Interviewer: A tryptophan sits in a helix beside an exposed strand of our target, a Streptomyces protein with an Activator of Hsp90 ATPase homologue 1/2-like C-terminal domain.

The target reads: MWRAWTEPDRLPHWFGPVLKGIPGPDVEYVLEGRGAHGDTIVCRVLSWEPSTRLRVTWRYTGETESELRLDLSPTEDGGTRLLLEHVGFGPEADPVDYAAGWHMYTDNLEAHLAGTPGVADSDARWMELMPVYAAASAD

The starting 67-residue minibinder reads: PALTDDEIFERLRQTPGALAFVVDLFPSADPDRPADAPIRFFVNDPRSGGRSAPRVAEIPRRRRRRR

Predicted starting complex, target first:
């Protein structure tokens, strides 16, 4: 799990390539964004606790800087419990869009960990999840 | 120590424009493995009235196997 989030050789298999830098303590690195051509995600490591906790800033092109927080713990049946918190979204970002995106990426992350094929069409999966998360977020 | 749902809820209550997931991920390709538990999803969405309590939901996971 930890290596999947932090290693440039692993990130492209389930999320996207590292364009600049290498994740590490007190390091800034840049990921390729999924959206418009040239979109990037600038990340700065705020906390680095191998196999347990990662805290990074998250600045997608055109958005207010937010914070991504990951907490990892083992499950009794050999899996990993992921607590993912994404906080501090500005008005440019929609938490529902991000939730659907993170769900799609966690499907691909689990497949990567298992050594199996991921989602065949990630954009189609994301679109499929959008109304689910919109309904869950509505009053 | 893992955070409880109440602790996650309280963190999000103080942060408009936030989400949280709790999900169990497995490095197993075993097709006979039991169906995955739903994702526990938390959100504080400003469009839902900014000052409202966060929403909590369970989101079913999609079947991973394809033809």
């Amino acid at each position: 799990m930890w290596r999947a989030w932090t290693e440039p050789d692993r990130l492209p298999h389930w999320f996207g390539p590292v364009l600049k830098g290498i994740p590490g303590p007190d390091v800034e690195y840049v990921l390729e964004g999924r959206g418009a051509h040239g979109d990037t995600i600038v990340c700065r490591v705020l906390s680095w606790e191998p196999s347990t906790r990662l805290r990074v800033t998250w600045r997608y092109t055109g958005e207010t800087e937010s914070e991504l927080r990951l907490d990892l713990s083992p499950t009794e049946d050999g899996g990993t419990r992921l607590l993912l918190e994404h906080v501090g979204f500005g008005p440019e970002a929609d938490p529902v869009d991000y939730a659907a995106g993170w769900h799609m990426y966690t499907d691909n992350l689990e497949a990567h960990l298992a050594g199996t094929p991921g989602v065949a069409d990630s954009d189609a999966r994301w679109m499929e999840l959008m109304p689910v998360y919109a309904a869950a977020s509505a009053d | 120590p893992a955070l409880t749902d109440d602790e996650i809820f309280e963190r999000l209550r103080q942060t408009p424009g936030a989400l949280a997931f709790v999900v169990d991920l497995f490095p197993s390709a075993d097709p006979d493995r039991p169906a995955d538990a739903p994702i526990r999803f938390f959100v504080n969405d400003p469009r839902s009235g900014g000052r409202s309590a966060p929403r909590v939901a369970e989101i079913p996971r999609r079947r991973r196997r394809r033809r």

How do they meet?

Designer: The binder's first strand pairs with that target strand, placing binder Leu19 and Phe21 against the tryptophan, Trp102. Its other strands lie against target helices. All structures and binding effects here are computed, not measured.

Interviewer: Predict the consequence of p.Ile59Val + p.Arg64Tyr for target engagement.

Designer: Probably no change. In the binder's third strand, the shorter valine keeps target Tyr133 but loses Val132, while binder Ala57 picks up target Ala136, perhaps compensating. Loop position 64 makes no lasting contact either way.

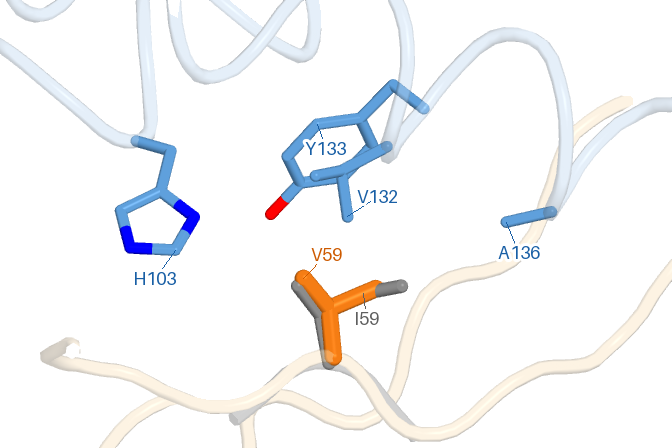
Mutation p.Ile59Val near target Val132 and Tyr133, with the old side chain gray, the new one orange and target residues blue. These views use one predicted model apiece and draw its polar contacts as dashes; the discussion ignores those that don't recur across predictions.

Interviewer: Does the p.Pro27Glu + p.Arg47Ala variant bind less or more avidly?

Designer: Equally avidly, by prediction. Glutamate rests against target Leu113 as proline does. In another loop, alanine gives up the salt bridge to target Asp94, which suggests that this bridge is dispensable.

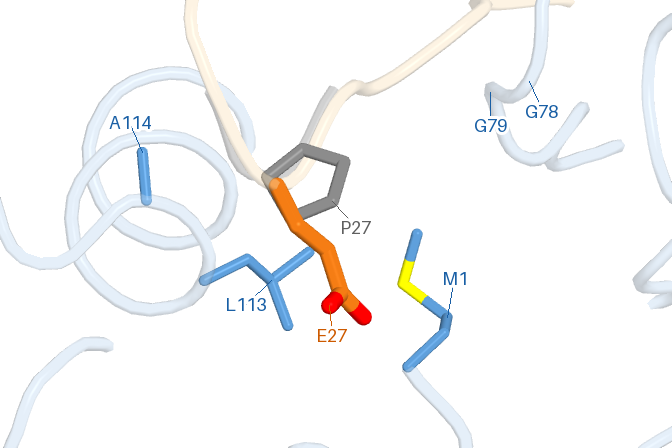
Mutation p.Pro27Glu near target Leu113 and Ala114.

Interviewer: Tell me whether p.Arg62Gln gains or loses affinity.

Designer: Neither; predicted affinity is unchanged. This loop residue goes from grazing target Arg125 to grazing Glu110, so little seems at stake.

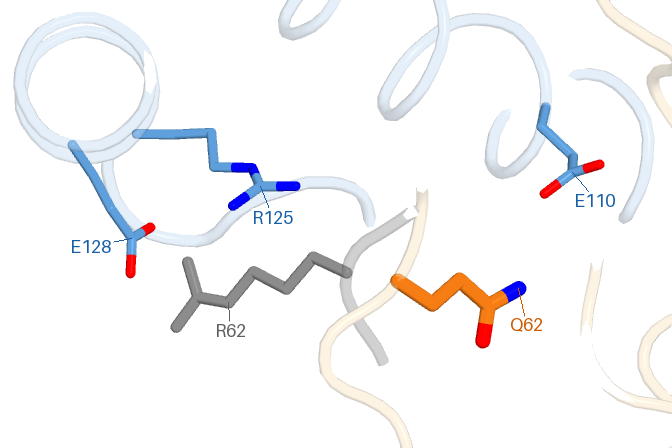
Mutation p.Arg62Gln with target Glu110, Arg125 and Glu128.

Interviewer: What does p.Phe41Met + p.Asp45Ser do to engagement?

Designer: Probably nothing overall. In the second strand, methionine holds target Tyr133 and Ala136 but loses Ala99, and binder Val43 leaves target Ser137. Serine removes a negative loop charge near target Asp94, and binder Pro46 meets target Pro95. Gains and losses may cancel.

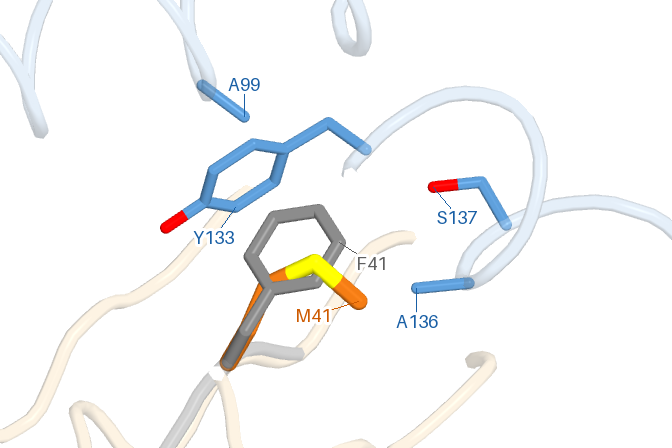
Mutation p.Phe41Met among target Ala99, Tyr133 and Ala136.

Interviewer: Does p.Arg55Met bind less or more avidly?

Designer: About equally, as modelled. Methionine preserves the third strand's packing against target Ser137 and Asp139 but cannot replace arginine's hydrogen bond to the Ala138 backbone. Elsewhere, binder Leu19 slips off target Trp102, while binder Asp45 moves away from the like charge of target Asp94.

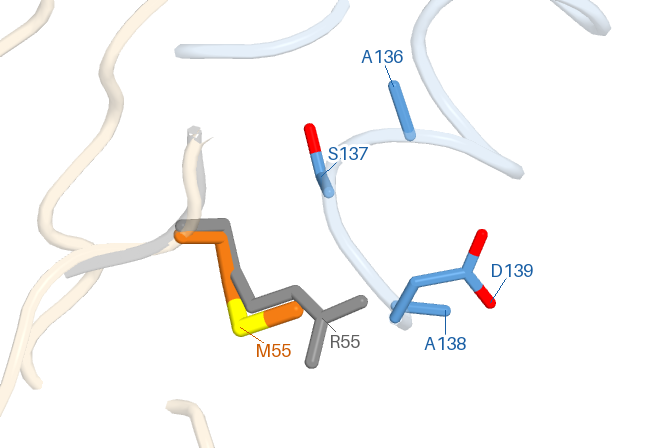
Mutation p.Arg55Met beside target Ser137, Ala138 and Asp139.

Interviewer: Does p.Pro60Arg gain or lose affinity?

Designer: Neither, the prediction says. Both loop residues merely brush target Hi​s103, and a new contact between binder Phe26 and target Gly78 brings no evident benefit. The starting design remains the incumbent.

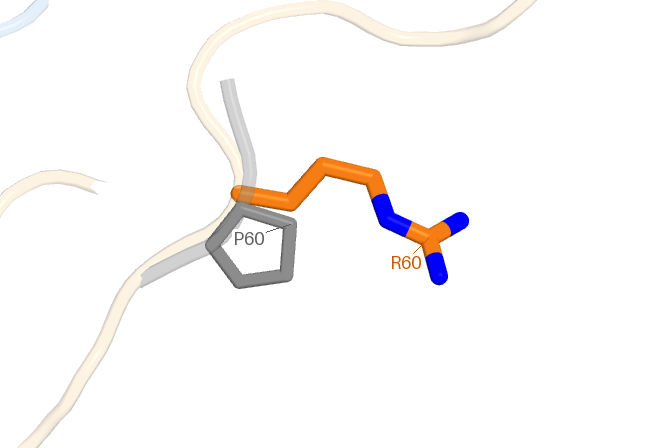
Mutation p.Pro60Arg, with no target residue close enough to draw.

Interviewer: Predict the consequence of p.Phe26Leu + p.Ile59Pro.

Designer: Probably far weaker engagement, and the binder can no longer be placed reliably. In the incumbent, loop residue Phe26 lies against target Asp77 and Gly79, its backbone bonding to Glu110, while binder Ile59 covers target Val132 and Tyr133. Proline lacks a backbone amide hydrogen and may disrupt a strand that tolerates valine, but neither mutation can be blamed alone.

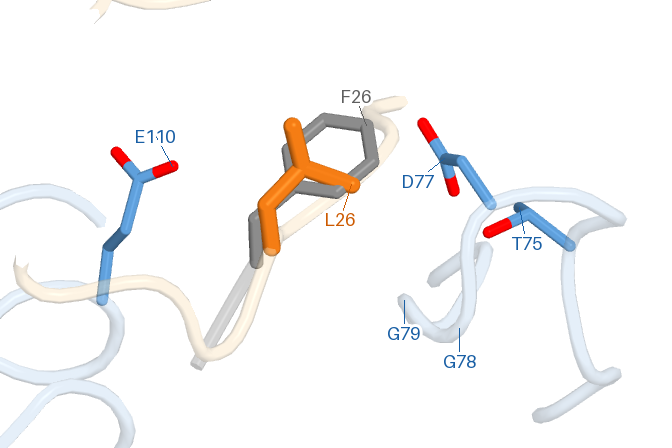
Mutation p.Phe26Leu near target Asp77, Gly79 and Glu110.

Interviewer: Does p.Gly17Phe bind less or more avidly than the incumbent?

Designer: More avidly, by prediction. This first-strand position keeps its backbone hydrogen bonds to target Gly88 and Phe89, and now lays a ring against Phe89, where glycine offers no side chain. That packing plausibly outweighs the salt bridges lost from binder Arg47 to target Asp94 and from binder Arg61 to target Asp107. The variant becomes the incumbent.

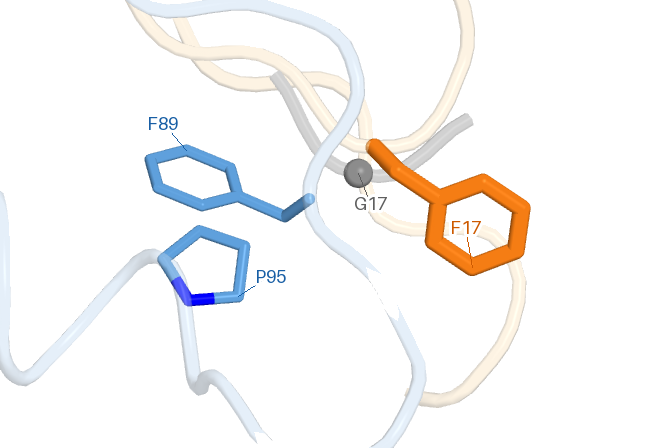
Mutation p.Gly17Phe beside target Phe89 and Pro95.

Interviewer: Tell me whether adding p.Leu19Phe gains or loses affinity.

Designer: It loses predicted affinity. Leucine fits among target His86, Phe89, Pro95, Tyr98 and Ala99. Phenylalanine keeps the strand pairing and reaches Leu84 and Trp102 but leaves Pro95, while neighbouring binder Phe21 shifts from target Ala99 and Tyr133 toward Leu84 and Thr106. Two rings may crowd this hydrophobic groove, and leucine stays.

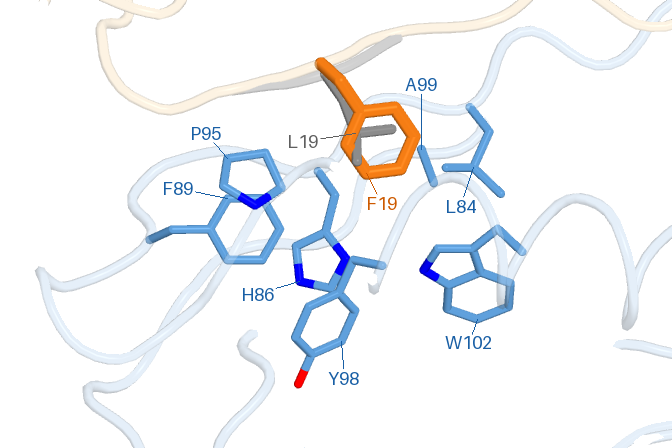
Mutation p.Leu19Phe among target His86, Phe89, Tyr98 and Trp102.

Interviewer: What follows for engagement from p.Phe21Tyr + p.Arg47Ser?

Designer: It probably weakens. Tyrosine retains the strand pairing and target Trp102, and gains packing with Leu84, but loses Ala99, His103 and Tyr133. Serine drops arginine's hydrogen bond to the backbone of target Ala93. Burying tyrosine's hydroxyl could be costly, although the two effects cannot be separated.

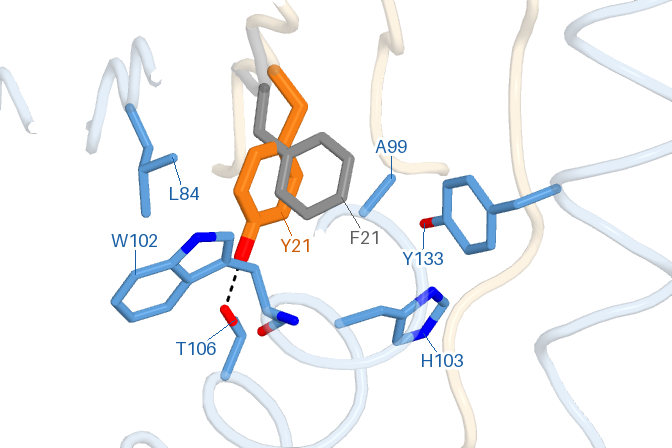
Mutation p.Phe21Tyr among target Leu84, Trp102 and His103.

Interviewer: Is p.Leu12Glu + p.Ser48Asp a less or more avid binder?

Designer: Less avid, as computed. In the binder's helix, leucine only skims target Glu85, and glutamate puts a like charge beside it. In the loop, aspartate loses serine's faint touch on target Ser137. Binder Phe21 again leaves target Ala99 and Tyr133. Repulsion from an acidic surface is plausible for either mutation.

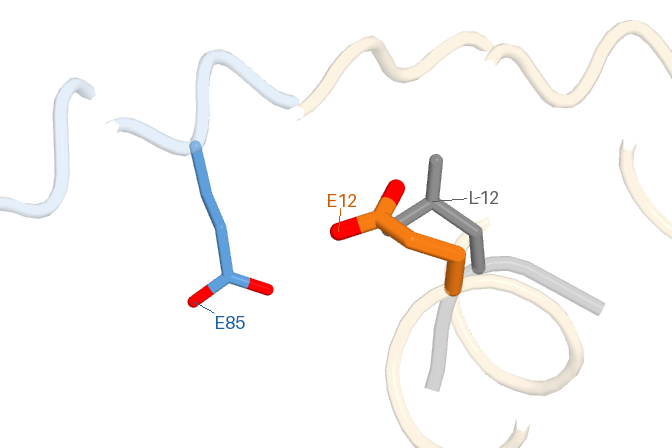
Mutation p.Leu12Glu beside target Glu85.

Interviewer: Does p.Ser48Arg gain or lose affinity?

Designer: It gains predicted affinity. Where serine hardly reaches the target, arginine forms a salt bridge with target Asp94 and rests against Val96. Its positive tip and long hydrocarbon stem appear to suit that mixed patch. Arg48 joins Phe17 in the incumbent.

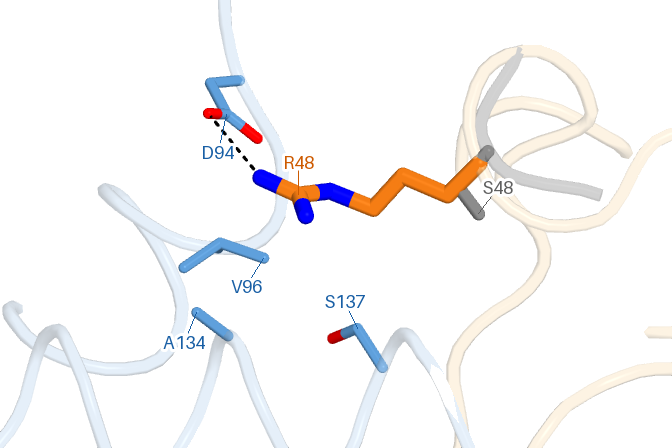
Mutation p.Ser48Arg with target Asp94, Val96 and Ser137.

Interviewer: Predict the consequence of p.Arg40Lys.

Designer: Probably no change in engagement. This second-strand arginine sits near the like charge of target Arg81, whereas lysine makes no persistent contact. Any repulsion relieved seems minor, and arginine stays.

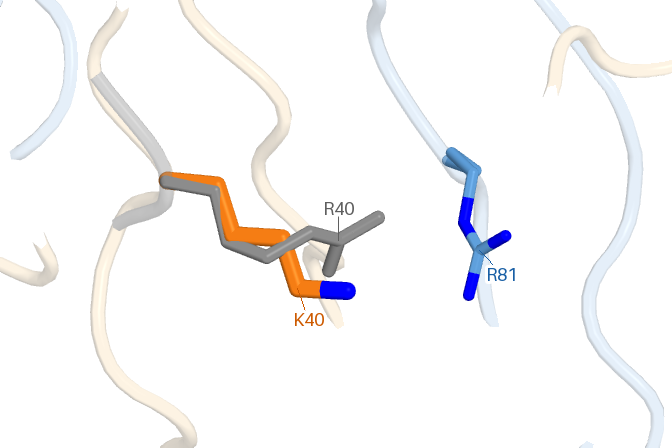
Mutation p.Arg40Lys near target Arg81.

Interviewer: Does p.Arg11Pro bind less or more avidly?

Designer: Far less avidly, by prediction. Arginine forms a salt bridge to target Glu85, despite lying near the target's Arg55 and Arg69. Proline loses that bridge and probably distorts the binder's helix. The changes spread: binder Phe21 leaves target Ala99 and Tyr133, and binder Arg55 leaves target Ser137.

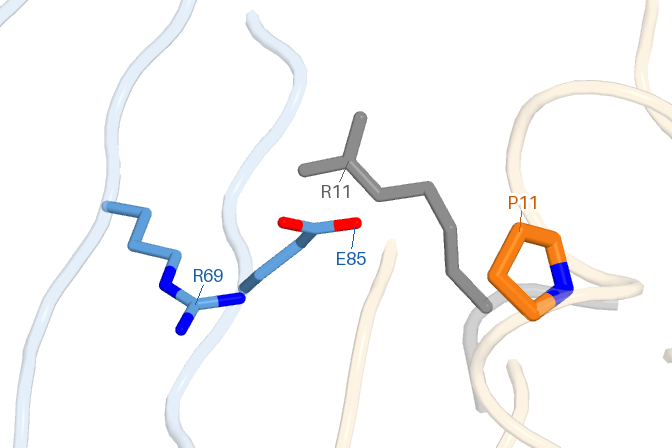
Mutation p.Arg11Pro with target Arg69 and Glu85.

Interviewer: Tell me whether p.Phe17Tyr gains or loses affinity.

Designer: Neither; expected affinity holds. Tyrosine makes the same backbone bonds and the same contact with target Phe89, suggesting that the ring matters and the hydroxyl adds little. The incumbent keeps phenylalanine.

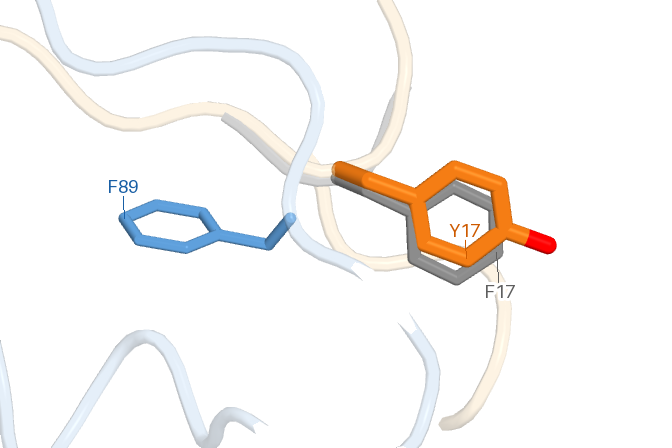
Mutation p.Phe17Tyr beside target Phe89.

Interviewer: Predict the consequence of p.Phe21Ile + p.Asp24Glu.

Designer: Probably stronger engagement, and both first-strand mutations are carried forward. Isoleucine keeps the strand pairing and lies against target Leu84 and Trp102, giving up Ala99, His103 and Tyr133. Glutamate still touches target Thr75, but loses aspartate's salt bridge to Arg81 and approaches the like charge of Asp77. Meanwhile, target Arg81 gains packing from binder Ala2 and a hydrogen bond from the binder's Leu3 backbone, and binder Pro34 meets target Asp77.

Isoleucine favors strands and has no hydroxyl to bury, which may help. Yet tyrosine touches the same residues in a variant predicted to be weaker, so these contacts do not explain the gain, and neither mutation earns sole credit.

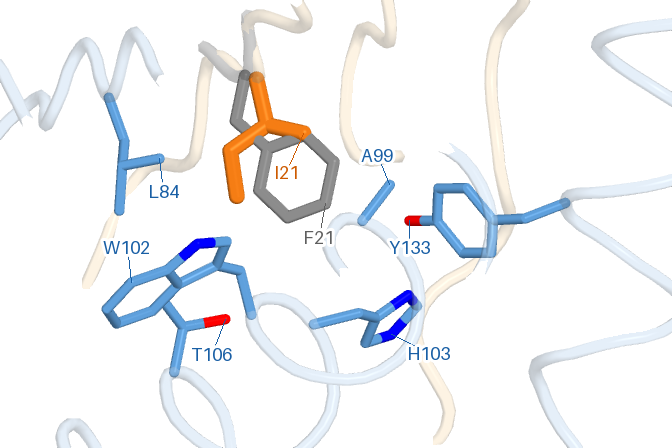
Mutation p.Phe21Ile among target Leu84, Ala99 and Trp102.

Interviewer: Which design comes out best overall?

Designer: The one carrying p.Gly17Phe + p.Phe21Ile + p.Asp24Glu + p.Ser48Arg, which is predicted to bind far better than the start.

Its sequence is: PALTDDEIFERLRQTPFALAIVVELFPSADPDRPADAPIRFFVNDPRRGGRSAPRVAEIPRRRRRRR

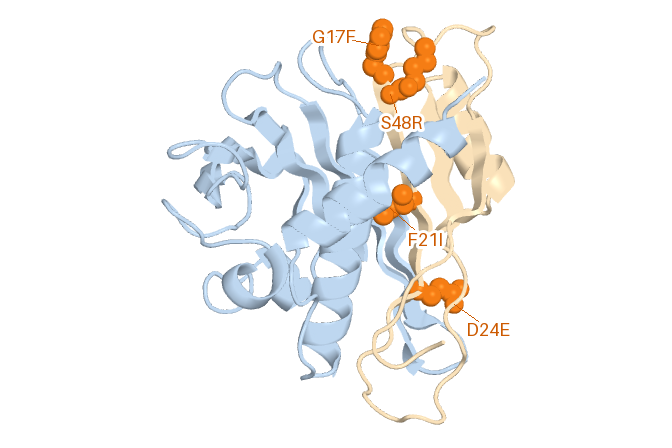
The final complex, with the target pale blue, the binder pale orange and the side chains that differ from the start as orange spheres.

Interviewer: What does this target want from a binder?

Designer: The predictions favor a strand, binder positions 17 to 25, paired with the target's backbone from Thr80 to Phe89 and presenting well-sized hydrophobic side chains. That means an aromatic ring at 17 for target Phe89, and leucine rather than phenylalanine at 19. Position 21 suits a nonpolar residue against target Trp102, with isoleucine faring best in company with binder Glu24.

Around that strand, they favor arginine at binder position 48 for target Asp94 and Val96, and an intact helix presenting binder Arg11 to target Glu85. Binder positions 41 and 59 supply hydrophobic cover for target Tyr133, with some latitude in shape, while loop positions 60, 62 and 64 appear tolerant.

They discourage proline at binder position 11, and Leu26 together with Pro59, most strongly. They also disfavor acids at 12 and 48 together, and Tyr21 combined with Ser47.